Substitutions in a 75-residue minibinder against an HPt domain-containing protein

Target, an HPt domain-containing protein from Legionella (possibly one domain of it): MNDVFTKPANLQLIHTLIETYFSNPSLPKNETVEKAPTSLGTDLPPTEAELFQLEQFALLDWEEGIKNCGGNESLLKEMLTLMISQELLSDLEQMKLAFSKQEFTTIEKIAHKIKGGCVYLGLTRIKYACQYVERYWKTGERKLFNQLYHQAVKTIEESCTYINDWLSKQ

Starting minibinder: MSSEKKLFAEFIEELQQVLEESGAGNEETIKKVFRIASRYIKKGNENFEHVIKLVLKVFLRRMAEKAEKEERESQ

In silico complex, binder last:
């Protein structure tokens, strides 16, 4: 670390720029309040049984992640490393805290965040696990929410173990 | 392909172009990178902002590593 990036003043500049450019509240909140176009609802499978068949989805769809990253393999590997070692662990911790407090709307928001990041990186099973949590909550139905929450937690934990092992063999 | 995945791929391509045209580790390059990221965040949703921040973390680390390597080679 030298010059521009390693000095405290330069790190402070980077931090300040992140706060300036990404803390702007002008981003619209897309709230889609739609009737379900399928039997269970928007972005949900046709049946309740299919909510729990995540094995059909890959833990890592490498080809999709590579395509989304413009063919940049090293970028995707570094993003996966950050996701499983920092972002997902933090989000999982917050989800578990919210669940213990019965703050289920908070879980919906966290699941939405996780879904969005995972879809770009080829983390398909996590993406669907979190999509089902978020979208089921939005239907107003509550019967299966606890099961979907626990499925998402398990899927995230299994995916992190899998991706960490996968990365170690690259 | 979804419009958000297309926007993400465009963001990655534009960011890579800036880094190829500019030297790593200078303030102007950092400002261009953040300006590009801000523009794309305004085009997407909050999930898009999250993934762009991850990309920025990766690129900032790469820029620091490149600057360190260039200094060693100039020794």
């Amino acid at each position: 670390m030298n010059d521009v990036f390693t000095k405290p003043a330069n790190l402070q500049l980077i931090h300040t720029l992140i706060e300036t450019y990404f803390s702007n509240p002008s981003l619209p909140k897309n709230e889609t309040v739609e009737k379900a176009p399928t039997s269970l609802g928007t972005d949900l499978p046709p049946t309740e049984a299919e909510l729990f068949q995540l094995e059909q989805f890959a833990l890592l769809d490498w080809e999709e992640g590579i395509k989304n990253c413009g063919g940049n393999e090293s970028l995707l590997k570094e993003m996966l490393t950050l996701m499983i070692s920092q972002e997902l662990l933090s989000d999982l911790e917050q989800m578990k805290l919210a669940f213990s407090k019965q703050e289920f709307t908070t879980i919906e928001k966290i699941a939405h965040k996780i879904k969005g990041g995972c879809v770009y990186l080829g983390l398909t099973r996590i993406k669907y696990a979190c999509q089902y949590v978020e979208r089921y909550w939005k239907t107003g139905e509550r019967k299966l929410f606890n099961q979907l929450y626990h499925q998402a937690v398990k899927t995230i934990e299994e995916s992190c173990t899998y991706i960490n092992d996968w990365l170690s063999k690259q | 392909m979804s419009s958000e995945k297309k926007l993400f791929a465009e963001f990655i391509e534009e960011l890579q172009q800036v880094l190829e045209e500019s030297g790593a580790g200078n303030e102007e390059t950092i400002k261009k990178v953040f300006r590009i990221a801000s523009r794309y965040i305004k085009k997407g949703n909050e999930n898009f902002e999250h993934v762009i921040k991850l990309v920025l973390k990766v690129f900032l680390r790469r820029m620091a590593e490149k600057a360190e390597k260039e200094e060693r080679e100039s020794q």

All structures here are computed models, and every effect on binding comes from a calculated interface score, not an experiment.

1. In the p.Lys5Gln variant, the bond with the target was predicted to be stronger than in the baseline, here the starting design. Binder Lys5, on helix 1, had formed a salt bridge with target Glu64 and lain against Asn68 and Tyr120. Gln5 instead hydrogen-bonded to both Glu64 and Asn68, giving up Tyr120. A neutral amide probably suits this polar pair, although the pose also shifted. This candidate became the baseline.

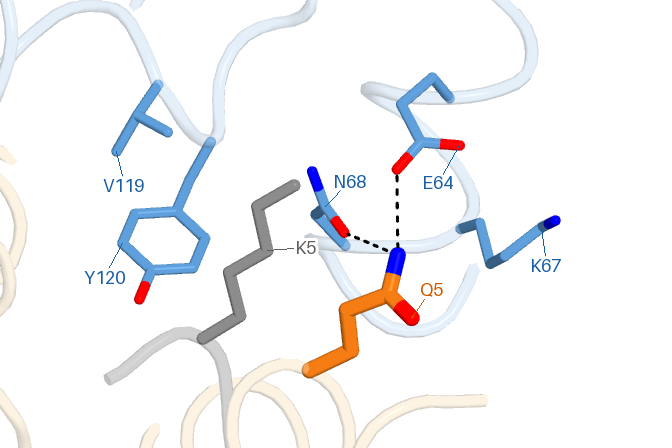
Close-up of p.Lys5Gln near target Glu64, Asn68 and Tyr120, with the old side chain gray, the new one orange and the target's residues blue. Throughout, dashed lines are the polar contacts of just the one model drawn; the text counts only contacts that most of the models share.

2. If the binder took on p.Phe8Met + p.Ala37Lys + p.Leu56Ala, its engagement with the target was predicted to be about as good as before, so the baseline stayed. On helix 1, Phe8 had covered target Asn68, Cys69 and Tyr120; Met8 only grazed the first two. On helix 3, Ala56 lost Leu56's contacts with Ile18 and Phe22, while Lys37 on helix 2 found no steady partner. New hydrogen bonds from binder Glu4 to Tyr120 and Lys57 to Gln86 may have compensated.

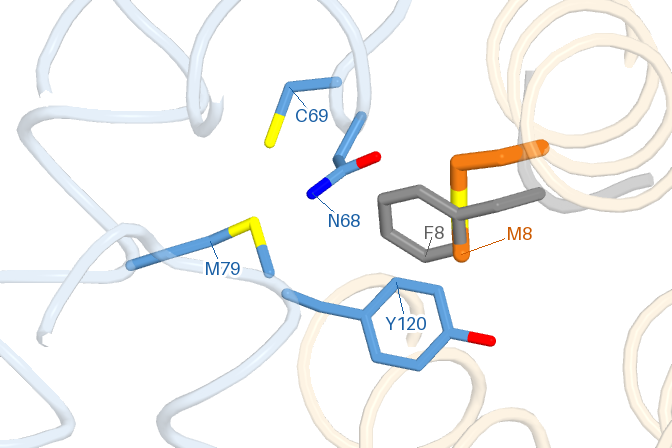
Close-up of p.Phe8Met near target Asn68, Cys69, Met79 and Tyr120.

3. Scoring p.Leu54Ile suggested poorer predicted binding to the target than the baseline, which was kept. Leu54, on helix 3, had touched target Met79 and Leu82; Ile54 kept only Met79. The two side chains are equally greasy, so the branched shape of isoleucine probably fitted less well here. The pose shifted too, and binder Leu56 lost Phe22.

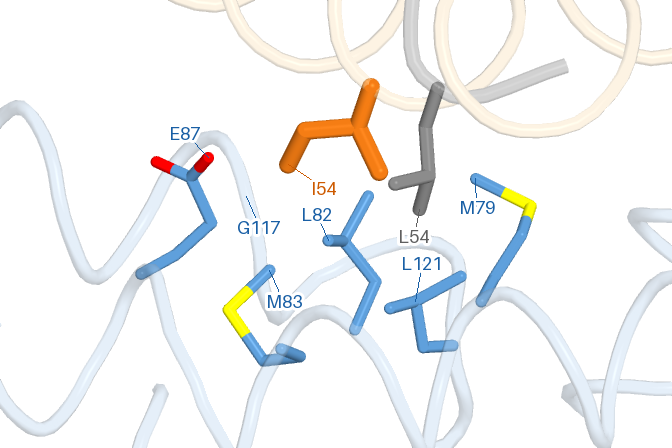
Close-up of p.Leu54Ile near target Met79, Leu82 and Met83.

4. In the p.Arg62Lys variant, the bond with the target was predicted to be weaker than in the baseline, which did not change. Arg62, on helix 3, had paired a salt bridge to target Glu78 with a hydrogen bond to Ser74. Lys62 kept the salt bridge but lost the hydrogen bond. The likely reason is that lysine has fewer polar groups to share between two partners.

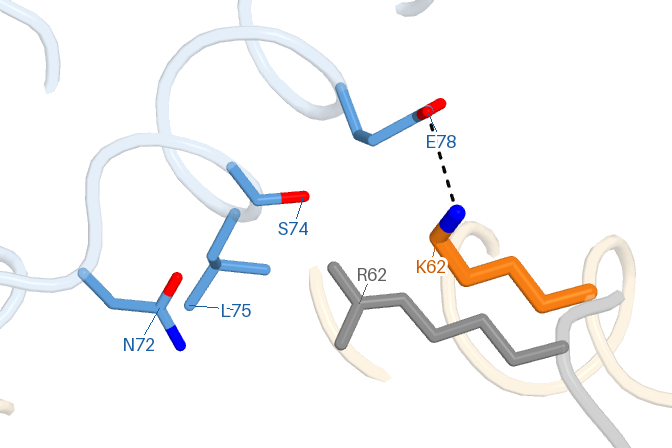
Close-up of p.Arg62Lys near target Ser74 and Glu78.

5. If the binder took on p.Leu56Glu, its engagement with the target was predicted to be impaired, and the baseline stood. Leu56 on helix 3 had rested on target Ile18 and Phe22, whereas Glu56 had no steady contact. A charged group presumably gains nothing from that oily surface. The pose moved, and binder Phe34 and Lys53 lost contacts nearby.

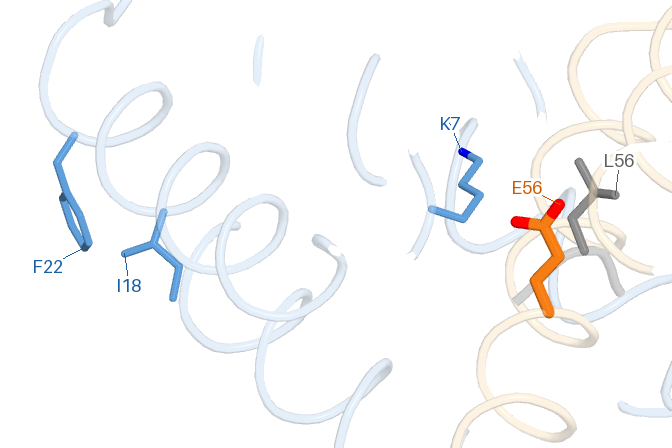
Close-up of p.Leu56Glu near target Lys7, Ile18 and Phe22.

6. Scoring p.His50Phe + p.Val55Ala suggested far better predicted binding to the target. Both positions are on helix 3. His50 had touched only target Lys113; Phe50 reached Met83, Glu87, Lys113 and Gly117. Ala55 still met Met79, as Val55 had. The broader aromatic surface of Phe50 is a plausible source of the gain, but the two substitutions were never separated. Together they became the baseline.

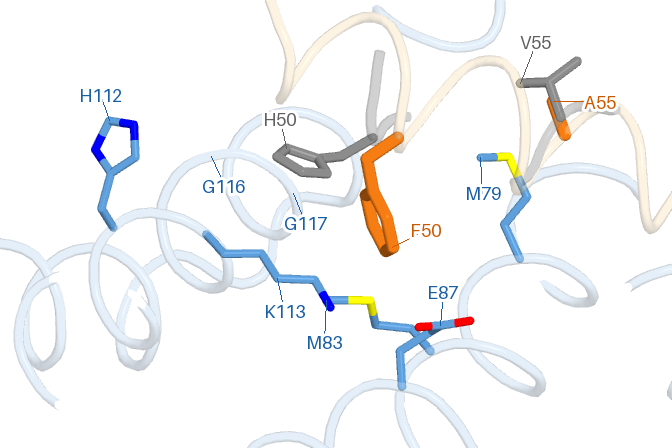
Close-up of p.His50Phe + p.Val55Ala near target Met79, Met83, Glu87, Lys113 and Gly117.

7. In the p.Lys31Ile + p.Glu46Ser variant, the bond with the target was predicted to be weaker than in the baseline, which was retained. Position 31, on helix 2, had no steady target contact before or after. At the start of helix 3, Glu46 had brushed target His112, while Ser46 brushed Pro28, Lys29 and Glu31. Such faint contacts do not really explain the result.

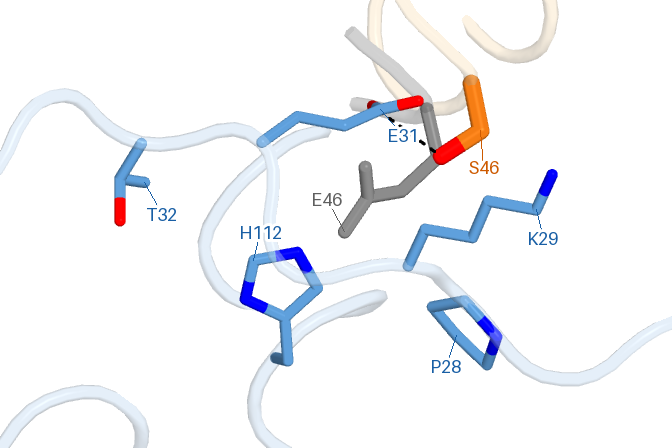
Close-up of p.Glu46Ser near target Pro28, Lys29, Glu31 and His112.

8. If the binder took on p.Lys53Ile, its engagement with the target was predicted to be severely impaired, so the baseline held. Lys53, on helix 3, had lain along target Ile18 and Phe22 while its charge paired with Glu19. Ile53 kept only Phe22. Losing the positive charge beside an acid probably cost more than the extra greasiness returned.

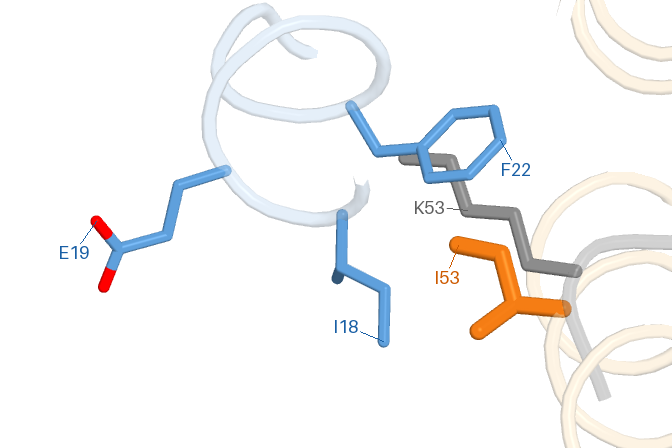
Close-up of p.Lys53Ile near target Ile18, Glu19 and Phe22.

9. Scoring p.Gln5Pro + p.Phe8Asn + p.Lys31Tyr suggested far poorer predicted binding to the target, and the baseline was unchanged. In that baseline, Gln5 hydrogen-bonded to target Glu64 and Asn68, Phe8 covered Asn68, Cys69, Met79 and Tyr120, and Lys31 was idle. The model could not place the new complex reliably, so its contacts cannot be read. Proline tends to disrupt helices, which may have contributed.

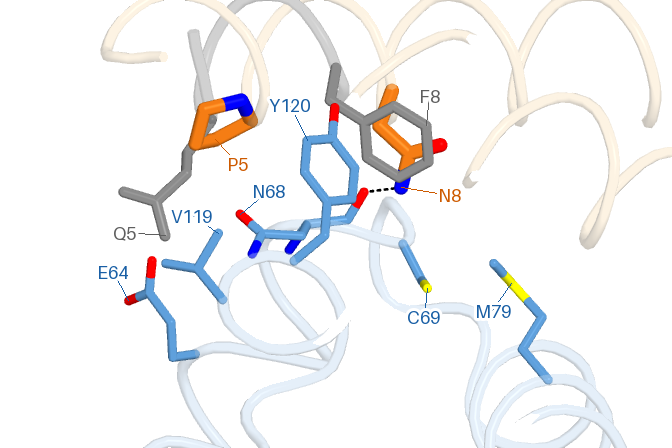
Close-up of p.Phe8Asn + p.Gln5Pro near target Glu64, Asn68, Cys69, Met79 and Tyr120.

10. In the p.Ala37Tyr + p.Lys57Ile + p.Arg62His variant, the bond with the target was predicted to be far weaker than in the baseline, which remained in place. On helix 2, Tyr37 gained target Tyr21. On helix 3, Ile57 met Phe22 but lost Lys57's salt bridge with Glu87 and its contacts with Ile14, His15 and Ile18; His62 lost every steady contact, including Arg62's links to Ser74 and Glu78. The lost charge pairs probably mattered, though the shares cannot be split.

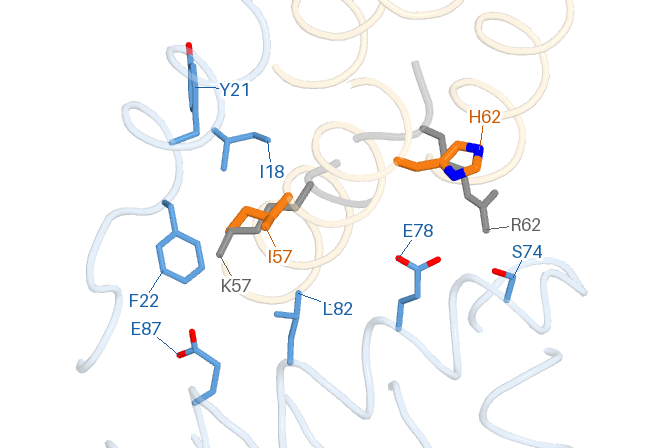
Close-up of p.Lys57Ile + p.Arg62His near target Phe22, Ser74, Glu78 and Glu87.

11. If the binder took on p.Phe34Arg + p.Glu49Ala + p.Lys57Arg, its engagement with the target was predicted to be roughly preserved, and the baseline was not replaced. On helix 2, Phe34 had covered target Leu17, Ile18, Tyr21 and Phe22; Arg34 only skimmed Leu17. On helix 3, position 49 was idle throughout, while Arg57 kept the salt bridge with Glu87 and added a hydrogen bond to Gln86. That may have offset the loss at 34, but the contacts don't settle it.

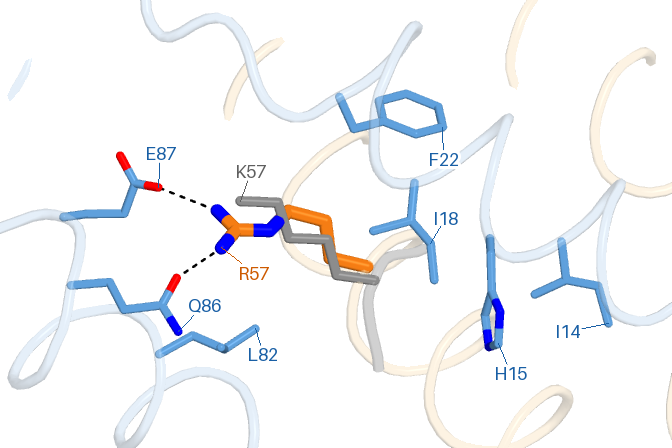
Close-up of p.Lys57Arg near target Phe22, Leu82, Gln86 and Glu87.

12. Scoring p.Arg61Tyr suggested poorer predicted binding to the target, leaving the baseline as it was. On helix 3, Arg61 and Tyr61 both lay against target Leu11, so the direct contact looked unchanged. Elsewhere, binder Gln5 lost Tyr120 and Arg62 lost its hydrogen bond to the backbone of Ser74. Why a change at 61 should do this is not clear from the model.

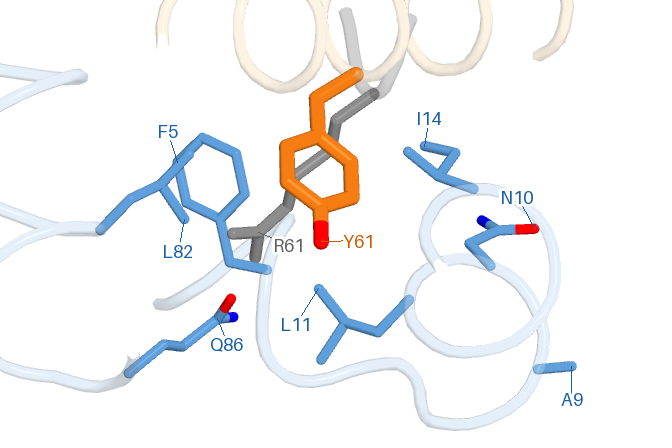
Close-up of p.Arg61Tyr near target Phe5, Leu11 and Ile14.

13. In the p.Phe8Leu + p.Ala9Leu variant, the bond with the target was predicted to be far weaker than in the baseline, which was kept. Both sit on helix 1. Leu8 held target Asn68 and Tyr120 but lost Phe8's contacts with Cys69 and Met79. Leu9 pressed on Asn68 and Cys69, which Ala9 had only grazed. A smaller, non-aromatic side chain at 8 and extra bulk at 9 may both have hurt.

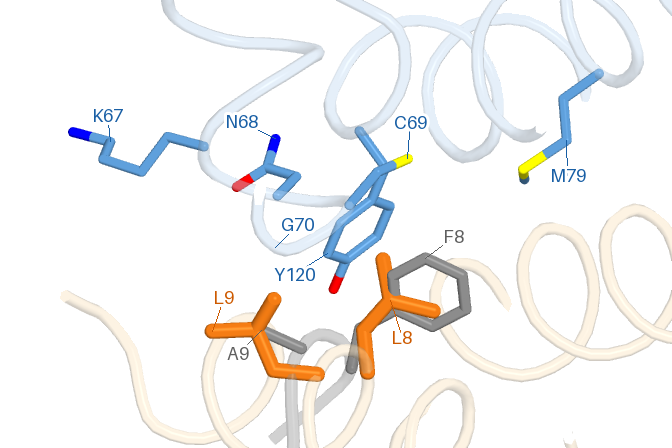
Close-up of p.Phe8Leu + p.Ala9Leu near target Asn68, Cys69, Met79 and Tyr120.

14. If the binder took on p.Lys53Glu, its engagement with the target was predicted to be severely impaired, and the baseline stayed put. As before, helix 3's Lys53 had met target Ile18 and Phe22 and bridged to Glu19. Glu53 kept only Phe22. It also put a negative charge near an acid, where repulsion is likely.

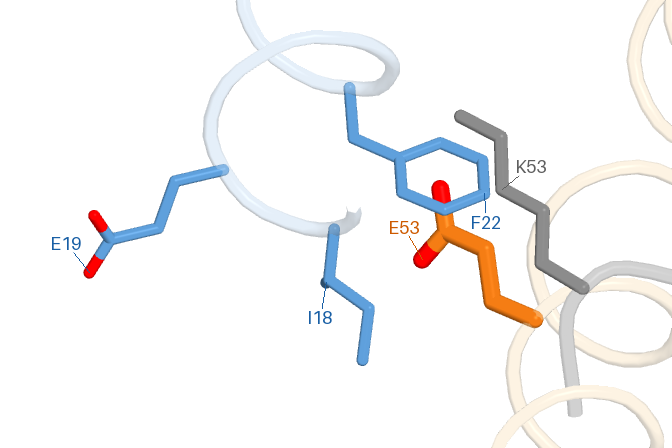
Close-up of p.Lys53Glu near target Ile18, Glu19 and Phe22.

15. Scoring p.Lys31Val + p.Ser38Ile + p.Val51Trp suggested poorer predicted binding to the target, so the baseline carried on. On helix 2, Val31 and Ile38 made no steady contact. On helix 3, Trp51 added target Asn68 to Val51's contact with Tyr120. The pose shifted, however, and binder Gln5 lost Glu64 and Tyr120. Tryptophan's bulk may have forced that shift.

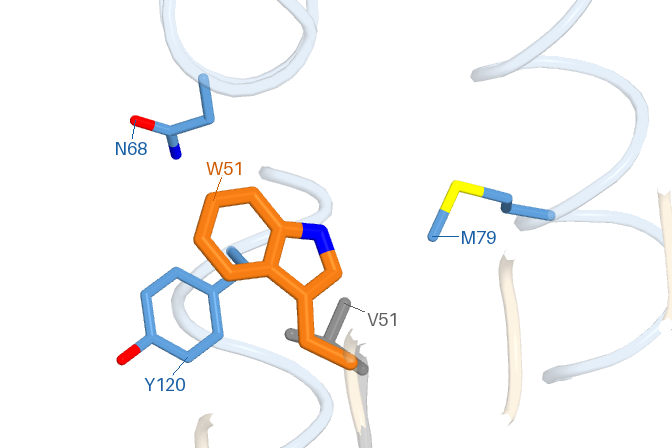
Close-up of p.Val51Trp near target Asn68, Met79 and Tyr120.

16. In the p.Ile12Val + p.Phe48Val + p.Val51Ile variant, the bond with the target was predicted to be stronger than in the baseline. On helix 1, Val12 kept target Leu75 but lost Cys69. On helix 3, Val48 merely skimmed Tyr120, which Phe48 had contacted firmly, while Ile51 added Met79 and Leu121 to Tyr120. The slightly longer Ile51 plausibly helped, but no variant isolates it. The trio became the baseline.

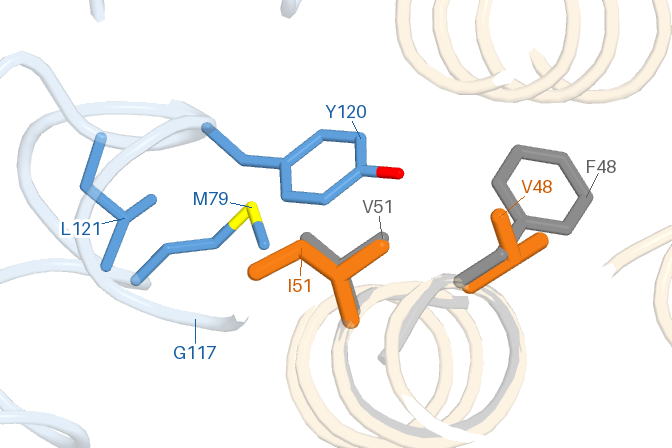
Close-up of p.Val51Ile + p.Phe48Val near target Met79, Gly117, Tyr120 and Leu121.

17. If the binder took on p.Glu4Gly + p.Phe8Gln, its engagement with the target was predicted to be severely impaired, and the baseline was retained. Both are on helix 1. Position 4 grazed target Tyr120 before and after. Gln8 hydrogen-bonded to the backbone of Asn68 but lost Phe8's contacts with Cys69, Met79 and Tyr120. One polar link probably did not repay that lost surface, though glycine may also have loosened the helix.

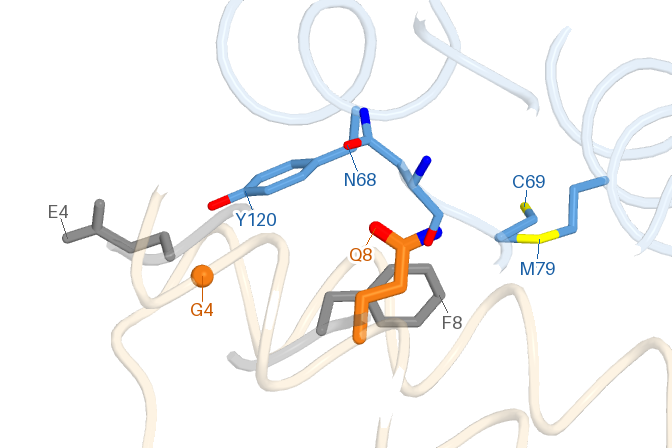
Close-up of p.Phe8Gln + p.Glu4Gly near target Asn68, Cys69, Met79 and Tyr120.

18. Scoring p.Lys42Arg + p.Leu56Asn suggested far poorer predicted binding to the target, and the baseline stood. Position 42, on helix 2, had no steady contact either way. On helix 3, Leu56 had lain against target Ile18; Asn56 just brushed Phe22. The pose shifted, and binder Phe34 lost both residues. A polar amide is probably a poor match for this greasy patch.

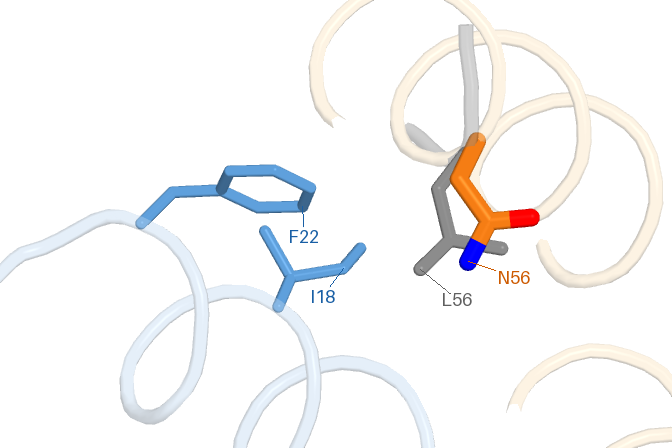
Close-up of p.Leu56Asn near target Ile18 and Phe22.

The overall best was therefore the candidate from paragraph 16, predicted to bind far better than the starting design. It carries p.Lys5Gln, p.Ile12Val, p.Phe48Val, p.His50Phe, p.Val51Ile and p.Val55Ala.

Final minibinder: MSSEQKLFAEFVEELQQVLEESGAGNEETIKKVFRIASRYIKKGNENVEFIIKLALKVFLRRMAEKAEKEERESQ

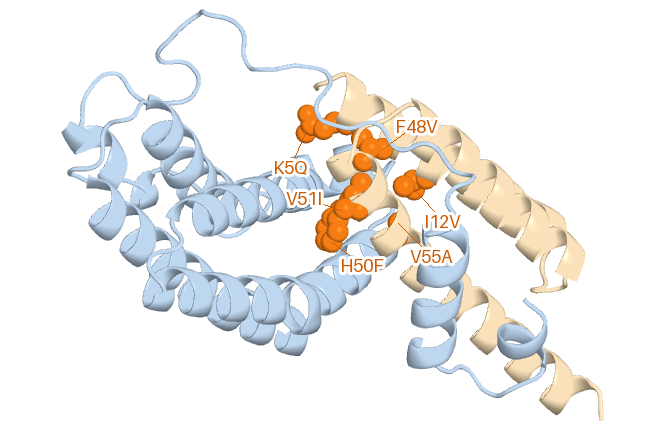
The whole final complex, with the target pale blue, the binder pale orange and the side chains that differ from the start shown as orange spheres.

What does this target want from a binder? The predictions favor a greasy helix 3 edged with positive charge. The clearest case is Lys53, which needs both its length against Ile18 and Phe22 and its charge for Glu19: neither isoleucine nor glutamate replaced it. Arg62 is favored for reaching Ser74 and Glu78 together, and Leu54 over isoleucine beside Met79 and Leu82. At 56, leucine beat glutamate outright; asparagine also fell short in company, though alanine was tolerated in another combination. A positive charge at 57 looks useful opposite Glu87.

Phe50 and Ile51 appear to suit the surface around Met79, Met83, Gly117 and Tyr120, but each arrived with other substitutions. On helix 1, Gln5 is favored over lysine, facing Glu64 and Asn68. Phe8 is the safer choice near Cys69, Met79 and Tyr120: asparagine, leucine and glutamine all appeared in much weaker combinations, while methionine appeared in one that held level. Phe34 makes broad contact, yet one combination without it also held level, so its importance is unsettled.

The predictions advise against removing positive charges that face target acids, placing polar or acidic groups against Ile18 and Phe22, and assuming that a new contact makes up for a shifted pose.